Biochemist: The target is a cold shock domain-containing protein from Alphaproteobacteria: MTTGTVKYVGPDGGWGFISRDDKQPKMFVHISEEQAAGFDEIVKGQRWAFTLKTTEDGRTSATDLKWIG

The starting binder is a nanobody, numbered sequentially along its chain: EVQLVESGGGLVRAGGSLRLSCAASLRTSPDISYAMGWFRQDPGKEREFVAAISENGLLTSYPDSVKGRFTISKDNARNAVYLQMNNLKPEDTAVYYCAVFLIELDEDEPYRYWGQGTQVTVSS

This is the structural model for those sequences.
């Protein structure tokens, strides 16, 4: 389980960047992931726990977002 | 160190389609993340968000005004981003800009890079 903080919200509020606590590159988050977790908007400062999944090209992505504060 | 070159704009009748292309020159590293996208602007108005795509190409975002009509895609091998625009309407007329939001590991705000823009005109 990896944790991080929303540091940037895109111009339309529909996406953002999560700064990972494990010091890996920022993770793109889409508002649909937040809505699945019960939130209707992405807000700078939100804390998330998430699961990493390795894609075919060797890049990681986040799944199963859980709000932690 | 980021260069963006748009192409594919032009004149099209309402209901028609256009495909915009953006050739990107950017350096990747373990410390850098980015997202790419498209914005558009009418003269005298603020730039309007049109589409964004994640670095790995798997996640996309659109405002309601273009959702279902426009599709952003990315070719990582060519560092190229595309905007397929279908069912074009006169209100889609604007200068379209390719964009990169580049953010370093220790930063809270991305650098925003823009191309020079390509004109799209939709006639009734």
């Amino acid at each position: 389980m990896t944790t991080g903080t929303v540091k940037y919200v895109g111009p339309d509020g529909g996406w953002g960047f999560i700064s990972r606590d494990d010091k890996q590159p920022k993770m793109f988050v889409h508002i649909s992931e937040e809505q699945a977790a019960g939130f209707d908007e992405i807000v700078k400062g939100q804390r998330w726990a998430f699961t990493l999944k390795t894609t075919e090209d060797g890049r990681t992505s986040a799944t199963d977002l859980k709000w932690i504060g | 160190e980021v260069q963006l070159v748009e192409s594919g704009g032009g004149l099209v009748r309402a209901g028609g389609s256009l495909r915009l292309s953006c050739a990107a020159s950017l350096r990747t590293s373990p410390d850098i993340s980015y997202a790419m996208g498209w914005f558009r602007q009418d003269p005298g108005k603020e730039r309007e968000f049109v589409a964004a795509i994640s670095e790995n190409g798997l996640l996309t975002s659109y405002p309601d005004s273009v959702k279902g009509r426009f599709t952003i895609s990315k070719d990582n091998a060519r560092n190229a981003v595309y905007l397929q625009m279908n069912n074009l309407k006169p209100e889609d007329t604007a200068v379209y800009y390719c964009a990169v939001f580049l953010i370093e590991l220790d930063e809270d705000e991305p650098y925003r890079y823009w191309g020079q823009g390509t004109q799209v005109t939709v006639s009734s």

How does it sit?

Structural biologist: Every structure and outcome here is computed, and none is measured. The binder covers a sheet bearing the target's aromatic Y8, W15, F17 and F28. In CDR3, F101 lies against target Y8, P11 and W15, and the backbone at 104, 105 and 107 hydrogen-bonds to target K26. CDR1 also reaches K26, CDR2 meets target F28, H30 and R59, and framework F39 and F49 rest on target P11 and D12.

Biochemist: What does the mutant N56S/S61I/F101M/P110L do?

Structural biologist: Predicted binding is weaker, and the mutant has no reliable placement. In the parent, CDR2's N56 rests on target R59 and S61 skims target W15, while F101 and P110 both meet target Y8. Losing two rings beside that tyrosine may matter, but the four substitutions can't be separated.

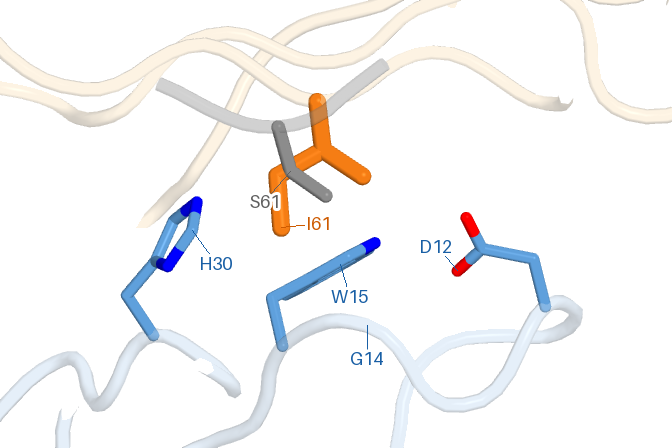
S61I near target D12, G14, W15 and H30, with the old side chain gray, the new one orange and target residues blue. Throughout, dashed lines are the polar contacts of just the one model drawn; the text goes by what most predictions agree on, which may be fewer bonds.

Biochemist: And Y34W/L105E/D108I/E109Y?

Structural biologist: A predicted loss, again with an uncertain pose. CDR1's Y34 and CDR3's D108 hardly reach the target in the parent. However, L105E puts a charge where leucine lies along target K23 and Q24, and E109Y removes the acid that pairs with target K44. Either could cost something.

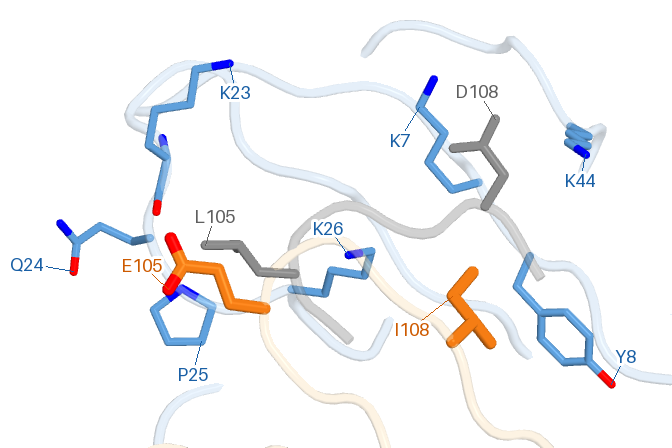
L105E and D108I with target K7, Y8, K23 to K26 and K44.

Biochemist: What about S54D/S61R/F101M/I103N?

Structural biologist: It comes out behind in the prediction, with no trustworthy arrangement. The parent's S54 sits on target F28, and I103 on target F17 and K26. Charged or polar replacements probably suit those greasy surfaces poorly, and the mutant also enlarges 61 and loses the ring at 101.

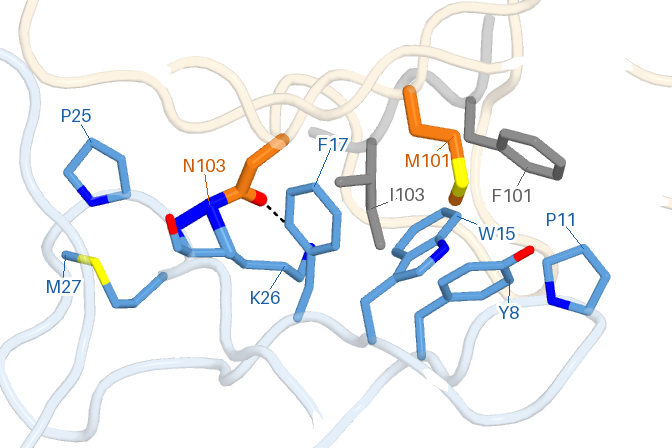
F101M and I103N among target Y8, P11, W15, F17 and K26.

Biochemist: How does F101W/L105I fare?

Structural biologist: Predicted affinity increases, and this becomes the parent. W101 keeps phenylalanine's contacts with target Y8, P11 and W15 and adds a hydrogen bond to Y8, something a phenyl ring cannot offer. I105 retains target K23, Q24 and the backbone bond to K26, and also reaches P25. Both could contribute.

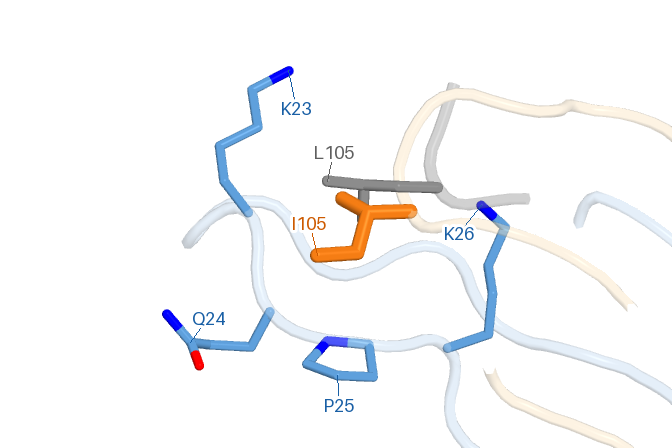
L105I beside target K23, Q24, P25 and K26.

Biochemist: And L59E/E104A?

Structural biologist: The pair is predicted to be helpful and is carried forward. CDR2's E59 lies on target F28 and H30 as leucine does, and A104 keeps the bond to target K26, which needs only backbone. The contacts are unchanged and don't explain the gain.

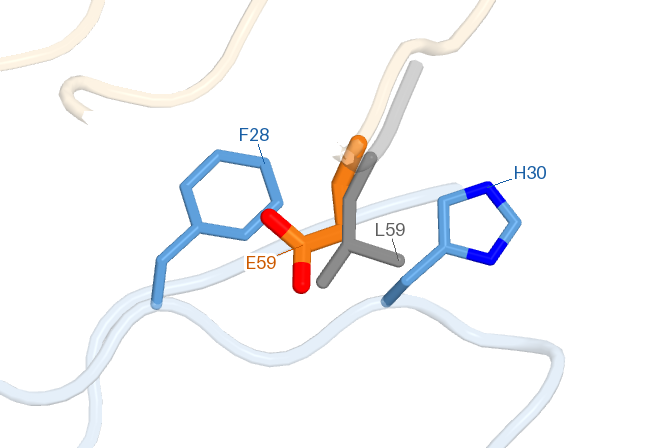
L59E against target F28 and H30.

Biochemist: What happens with D31G/E59Y?

Structural biologist: It is predicted to be harmless but no improvement, so the parent stays. CDR1's position 31 only brushes target P25 either way. Y59 keeps target F28 and H30 and extends to the target's S61, suggesting there is room for a ring.

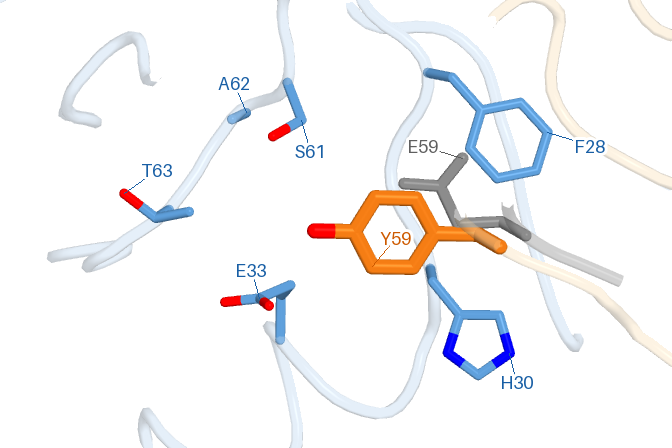
E59Y with target F28, H30, S61 and their neighbours.

Biochemist: And T60V/I103L?

Structural biologist: Predicted affinity decreases. The binder's V60 keeps its backbone bond to target H30, and L103 still meets target F17 and K26. Binder A35 and D108 even gain contacts, with target F17 and K7 respectively. None of that explains the loss, though the missing hydroxyl or shifted branch might.

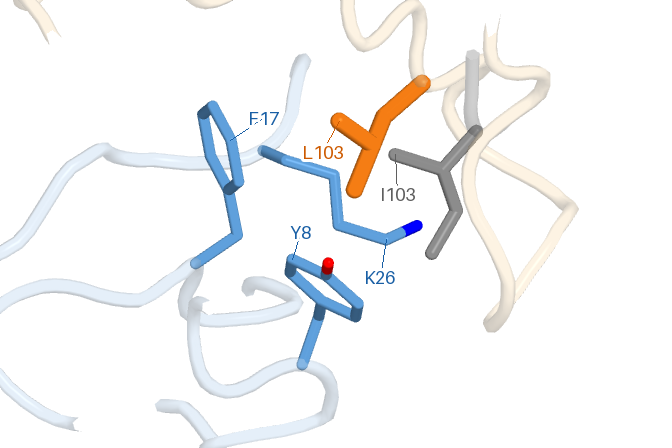
I103L near target Y8, F17 and K26.

Biochemist: What about S61F/W101I?

Structural biologist: A large predicted loss, with no dependable pose. The parent's S61 now hydrogen-bonds to target D12 and sits against W15. Phenylalanine there is much bulkier and has no hydroxyl, while isoleucine at 101 gives up both the broad ring and its bond to target Y8. Both flanks of target W15 are probably disturbed.

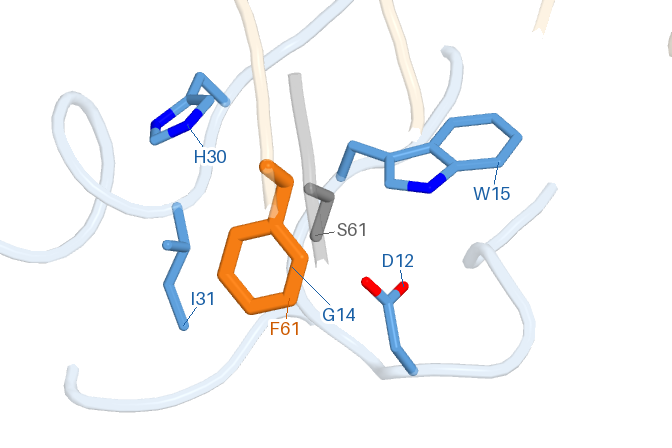
S61F beside target D12, G14, W15 and H30.

Biochemist: How about Y34E/P110Y?

Structural biologist: Predicted binding is much weaker, and the placement is unresolved. The parent's Y34 only grazes target F17, while P110 rests on target Y8. Proline may help hold CDR3 in shape, and Y34 may support the binder's own loops, but both ideas are inferences.

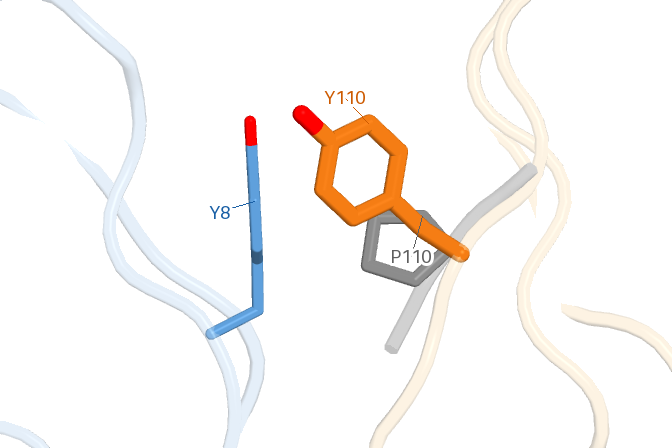
P110Y next to target Y8.

Biochemist: And P30T/S54T?

Structural biologist: This is predicted to be harmful. CDR1's position 30 stays marginal to target P25. T54 touches target F28 as serine does, but binder A35 loses its contact with that ring. The added methyl may crowd a snug spot, though P30T could also reshape CDR1.

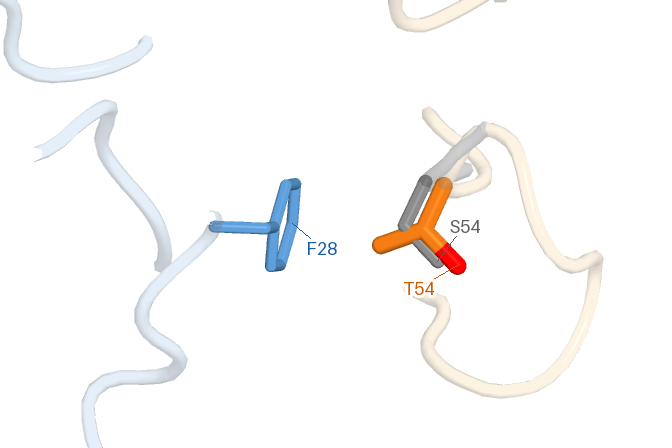
S54T against target F28.

Biochemist: What does Y34T/I105L/E107S/P110L give?

Structural biologist: It falls far behind in the prediction and finds no convincing pose. It replaces Y34 and P110 together again, and undoes the isoleucine that reaches target P25. The parent's E107 bonds to target K26 through backbone, which serine could in principle also do. No single cause can be picked out.

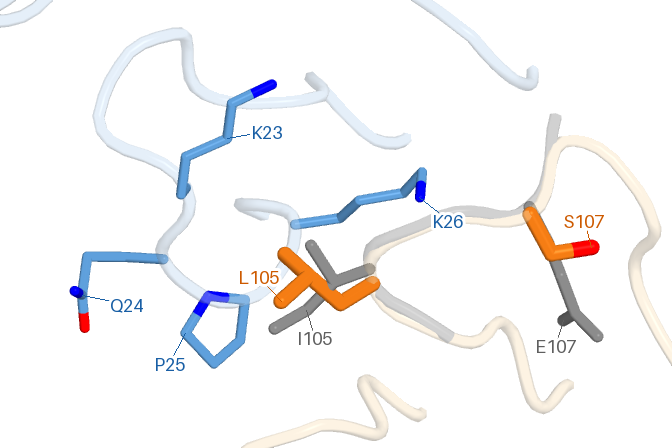
I105L and E107S along target K23 to K26.

Biochemist: And A35V/A52R?

Structural biologist: Predicted affinity decreases sharply, leaving the pose in doubt. In the parent, CDR1's A35 and CDR2's A52 both sit against target W15, and A35 also meets target F28. Their small size probably lets those rings come close, so a branched valine or long arginine may not fit.

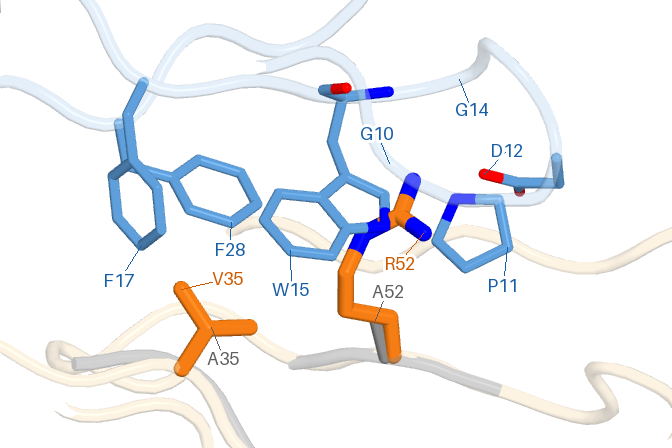
A35V and A52R laid onto the parent's pose, near target D12, W15, F17 and F28.

Biochemist: What about S54V/L58P/T60I/P110R?

Structural biologist: The predicted loss is large, with no settled arrangement. Valine adds a branch beside target F28. Proline at 58, just at the edge of target R59, constrains CDR2 near the backbone bond from binder T60 to target H30. P110 also gives way to a flexible cation beside target Y8. Any of these might be responsible.

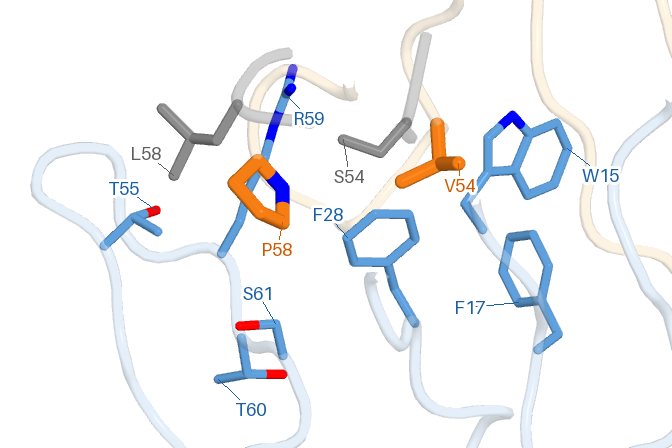
L58P and S54V near target F28, T55 and R59.

Biochemist: And P30N/D108N?

Structural biologist: Predicted binding is essentially unchanged, and the parent stays. Position 30 still skims target P25, while 108 goes from brushing target K7 and Y8 to brushing K7 alone. Such peripheral positions seem to accept a small amide.

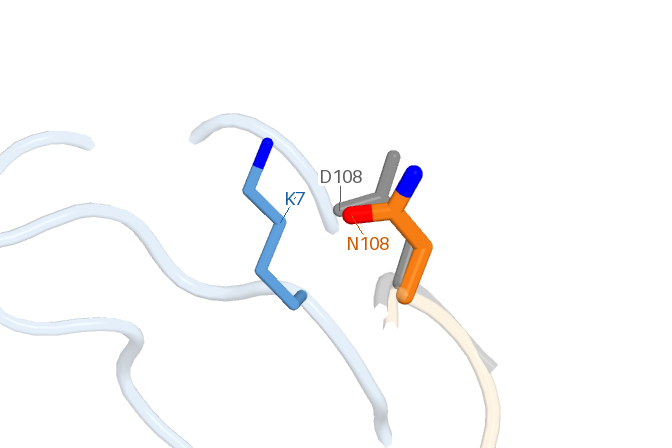
D108N near target K7.

Biochemist: How does I32T/E55Q/N56S/E107D do?

Structural biologist: It comes out ahead in the prediction, and all four substitutions are kept. Positions 32 and 55 have no lasting target contact before or after, and D107 preserves the backbone bond to target K26. N56 is by now marginal to target R59 and T60, whereas S56 settles against R59 with a backbone hydrogen bond. That is a plausible source of the gain, though it isn't isolated.

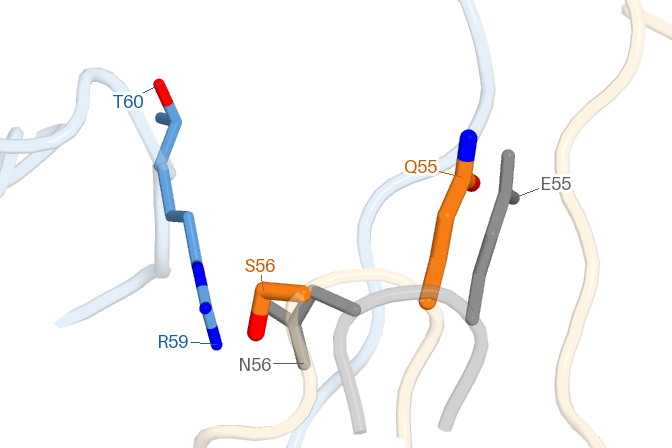
N56S and E55Q beside target R59 and T60.

Biochemist: And P30A/D31L/L58K/S61D?

Structural biologist: Much weaker predicted binding, without a credible placement. Positions 30 and 31 hardly touch the parent's neighbour on the target, P25. But L58, now resting on target T55 and R59, becomes a cation beside that arginine, and the binder's S61 becomes an acid beside target D12. Like charges may repel at both sites.

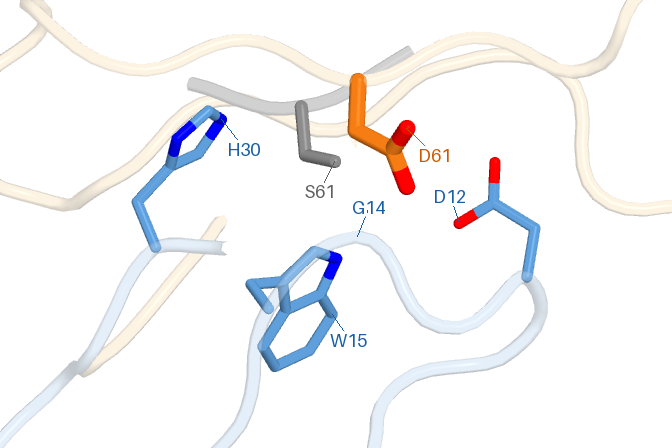
S61D near target D12, G14, W15 and H30.

Biochemist: What about S29G/M36I/Y111E/R112I?

Structural biologist: A predicted gain, making this the parent. Positions 29 and 36 in CDR1 and 111 in CDR3 make no consistent target contact in either version. R112 by now only grazes target Y8 and P11, and I112 grazes Y8. The contacts offer no explanation, so the effect may lie in the binder's own loop shape or charge.

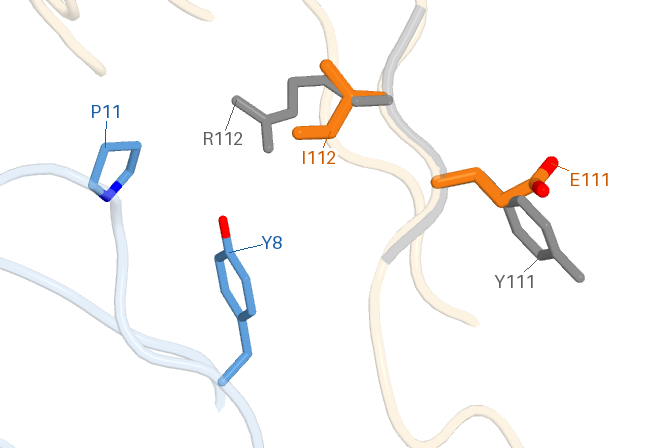
R112I and Y111E near target Y8 and P11.

Biochemist: And D31T/Y34F/E59D/S61T?

Structural biologist: Predicted affinity decreases, although the contacts persist. Binder D59 still meets target F28 and H30, and T61 keeps the bond to target D12 and the contact with W15. Positions 31 and 34 remain peripheral. A shorter acid or an extra methyl could fit less well, but the cause is unclear.

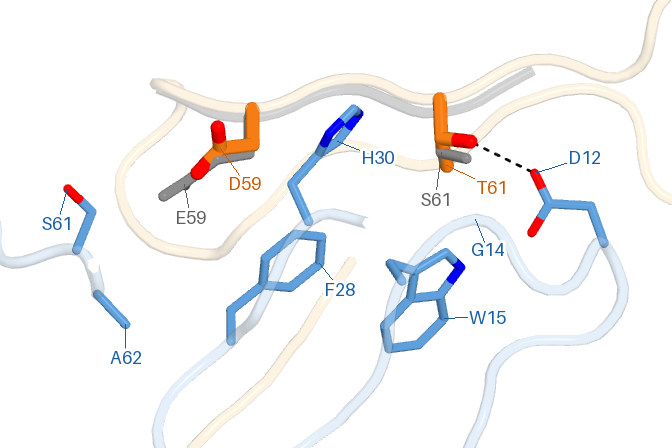
S61T and E59D with target D12, W15, F28 and H30.

Biochemist: What does Q55E/E59L/W101F/I105L do?

Structural biologist: It is predicted to be very harmful. All four substitutions restore starting residues. E55 gains a salt bridge with target R59, but binder L58 loses its contact there, F101 lacks the bond to target Y8, and L105 no longer reaches target P25. L59 keeps target F28 and H30. The losses fit the earlier predicted gain from F101W/L105I, and the new salt bridge doesn't offset the mutant's costs.

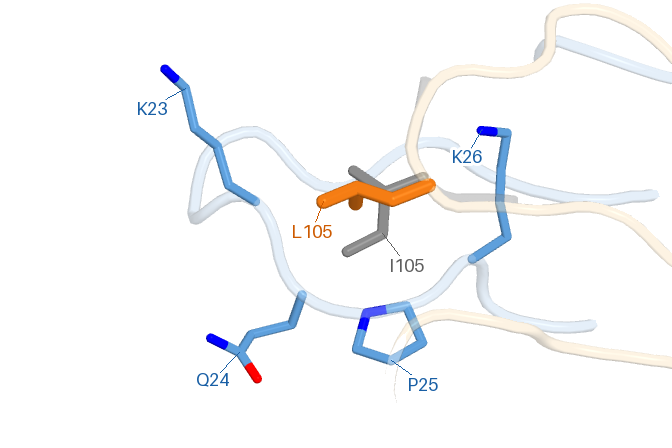
I105L beside target K23, Q24, P25 and K26.

Biochemist: Which design is best overall?

Structural biologist: The one combining F101W/L105I, L59E/E104A, I32T/E55Q/N56S/E107D and S29G/M36I/Y111E/R112I. Its predicted binding is much stronger than the start's, with moderate confidence in the interface: EVQLVESGGGLVRAGGSLRLSCAASLRTGPDTSYAIGWFRQDPGKEREFVAAISQSGLETSYPDSVKGRFTISKDNARNAVYLQMNNLKPEDTAVYYCAVWLIAIDDDEPEIYWGQGTQVTVSS

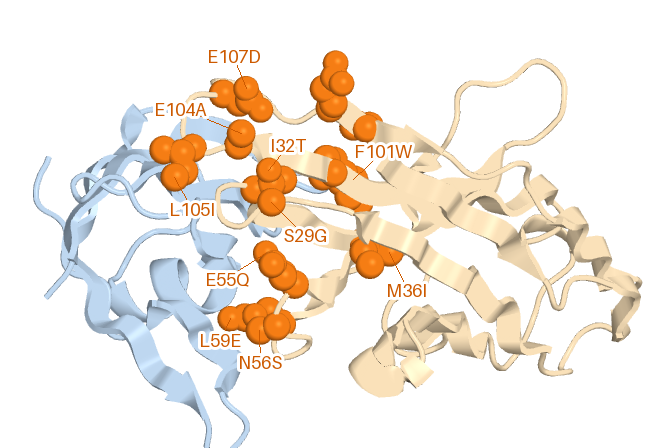
The final complex, with the target pale blue, the binder pale orange and side chains that differ from the start as orange spheres.

Biochemist: So what does this target want from a binder?

Structural biologist: The predictions favor close cover of its aromatic face. On the binder, that means tryptophan at 101, spanning target Y8, P11 and W15 and hydrogen-bonding to Y8, with proline at 110 alongside. Isoleucine is favored at 103, against target F17, and at 105, along target K23 to P25. The backbone at 104, 105 and 107 should stay within bonding reach of target K26.

Around target W15 and F28, they favor small binder residues: alanine at 35 and 52, and serine at 54 and at 61, whose hydroxyl can pair with target D12. Binder S56 and L58 suit target R59, and binder T60 offers its backbone to target H30. Glutamate is retained at 59, where tyrosine also seems tolerated.

They disfavor bulk at those small positions, like charges beside target D12 or R59, and mutants replacing Y34, I103 or P110. Since every substitution comes with others, these preferences are inferred from combinations.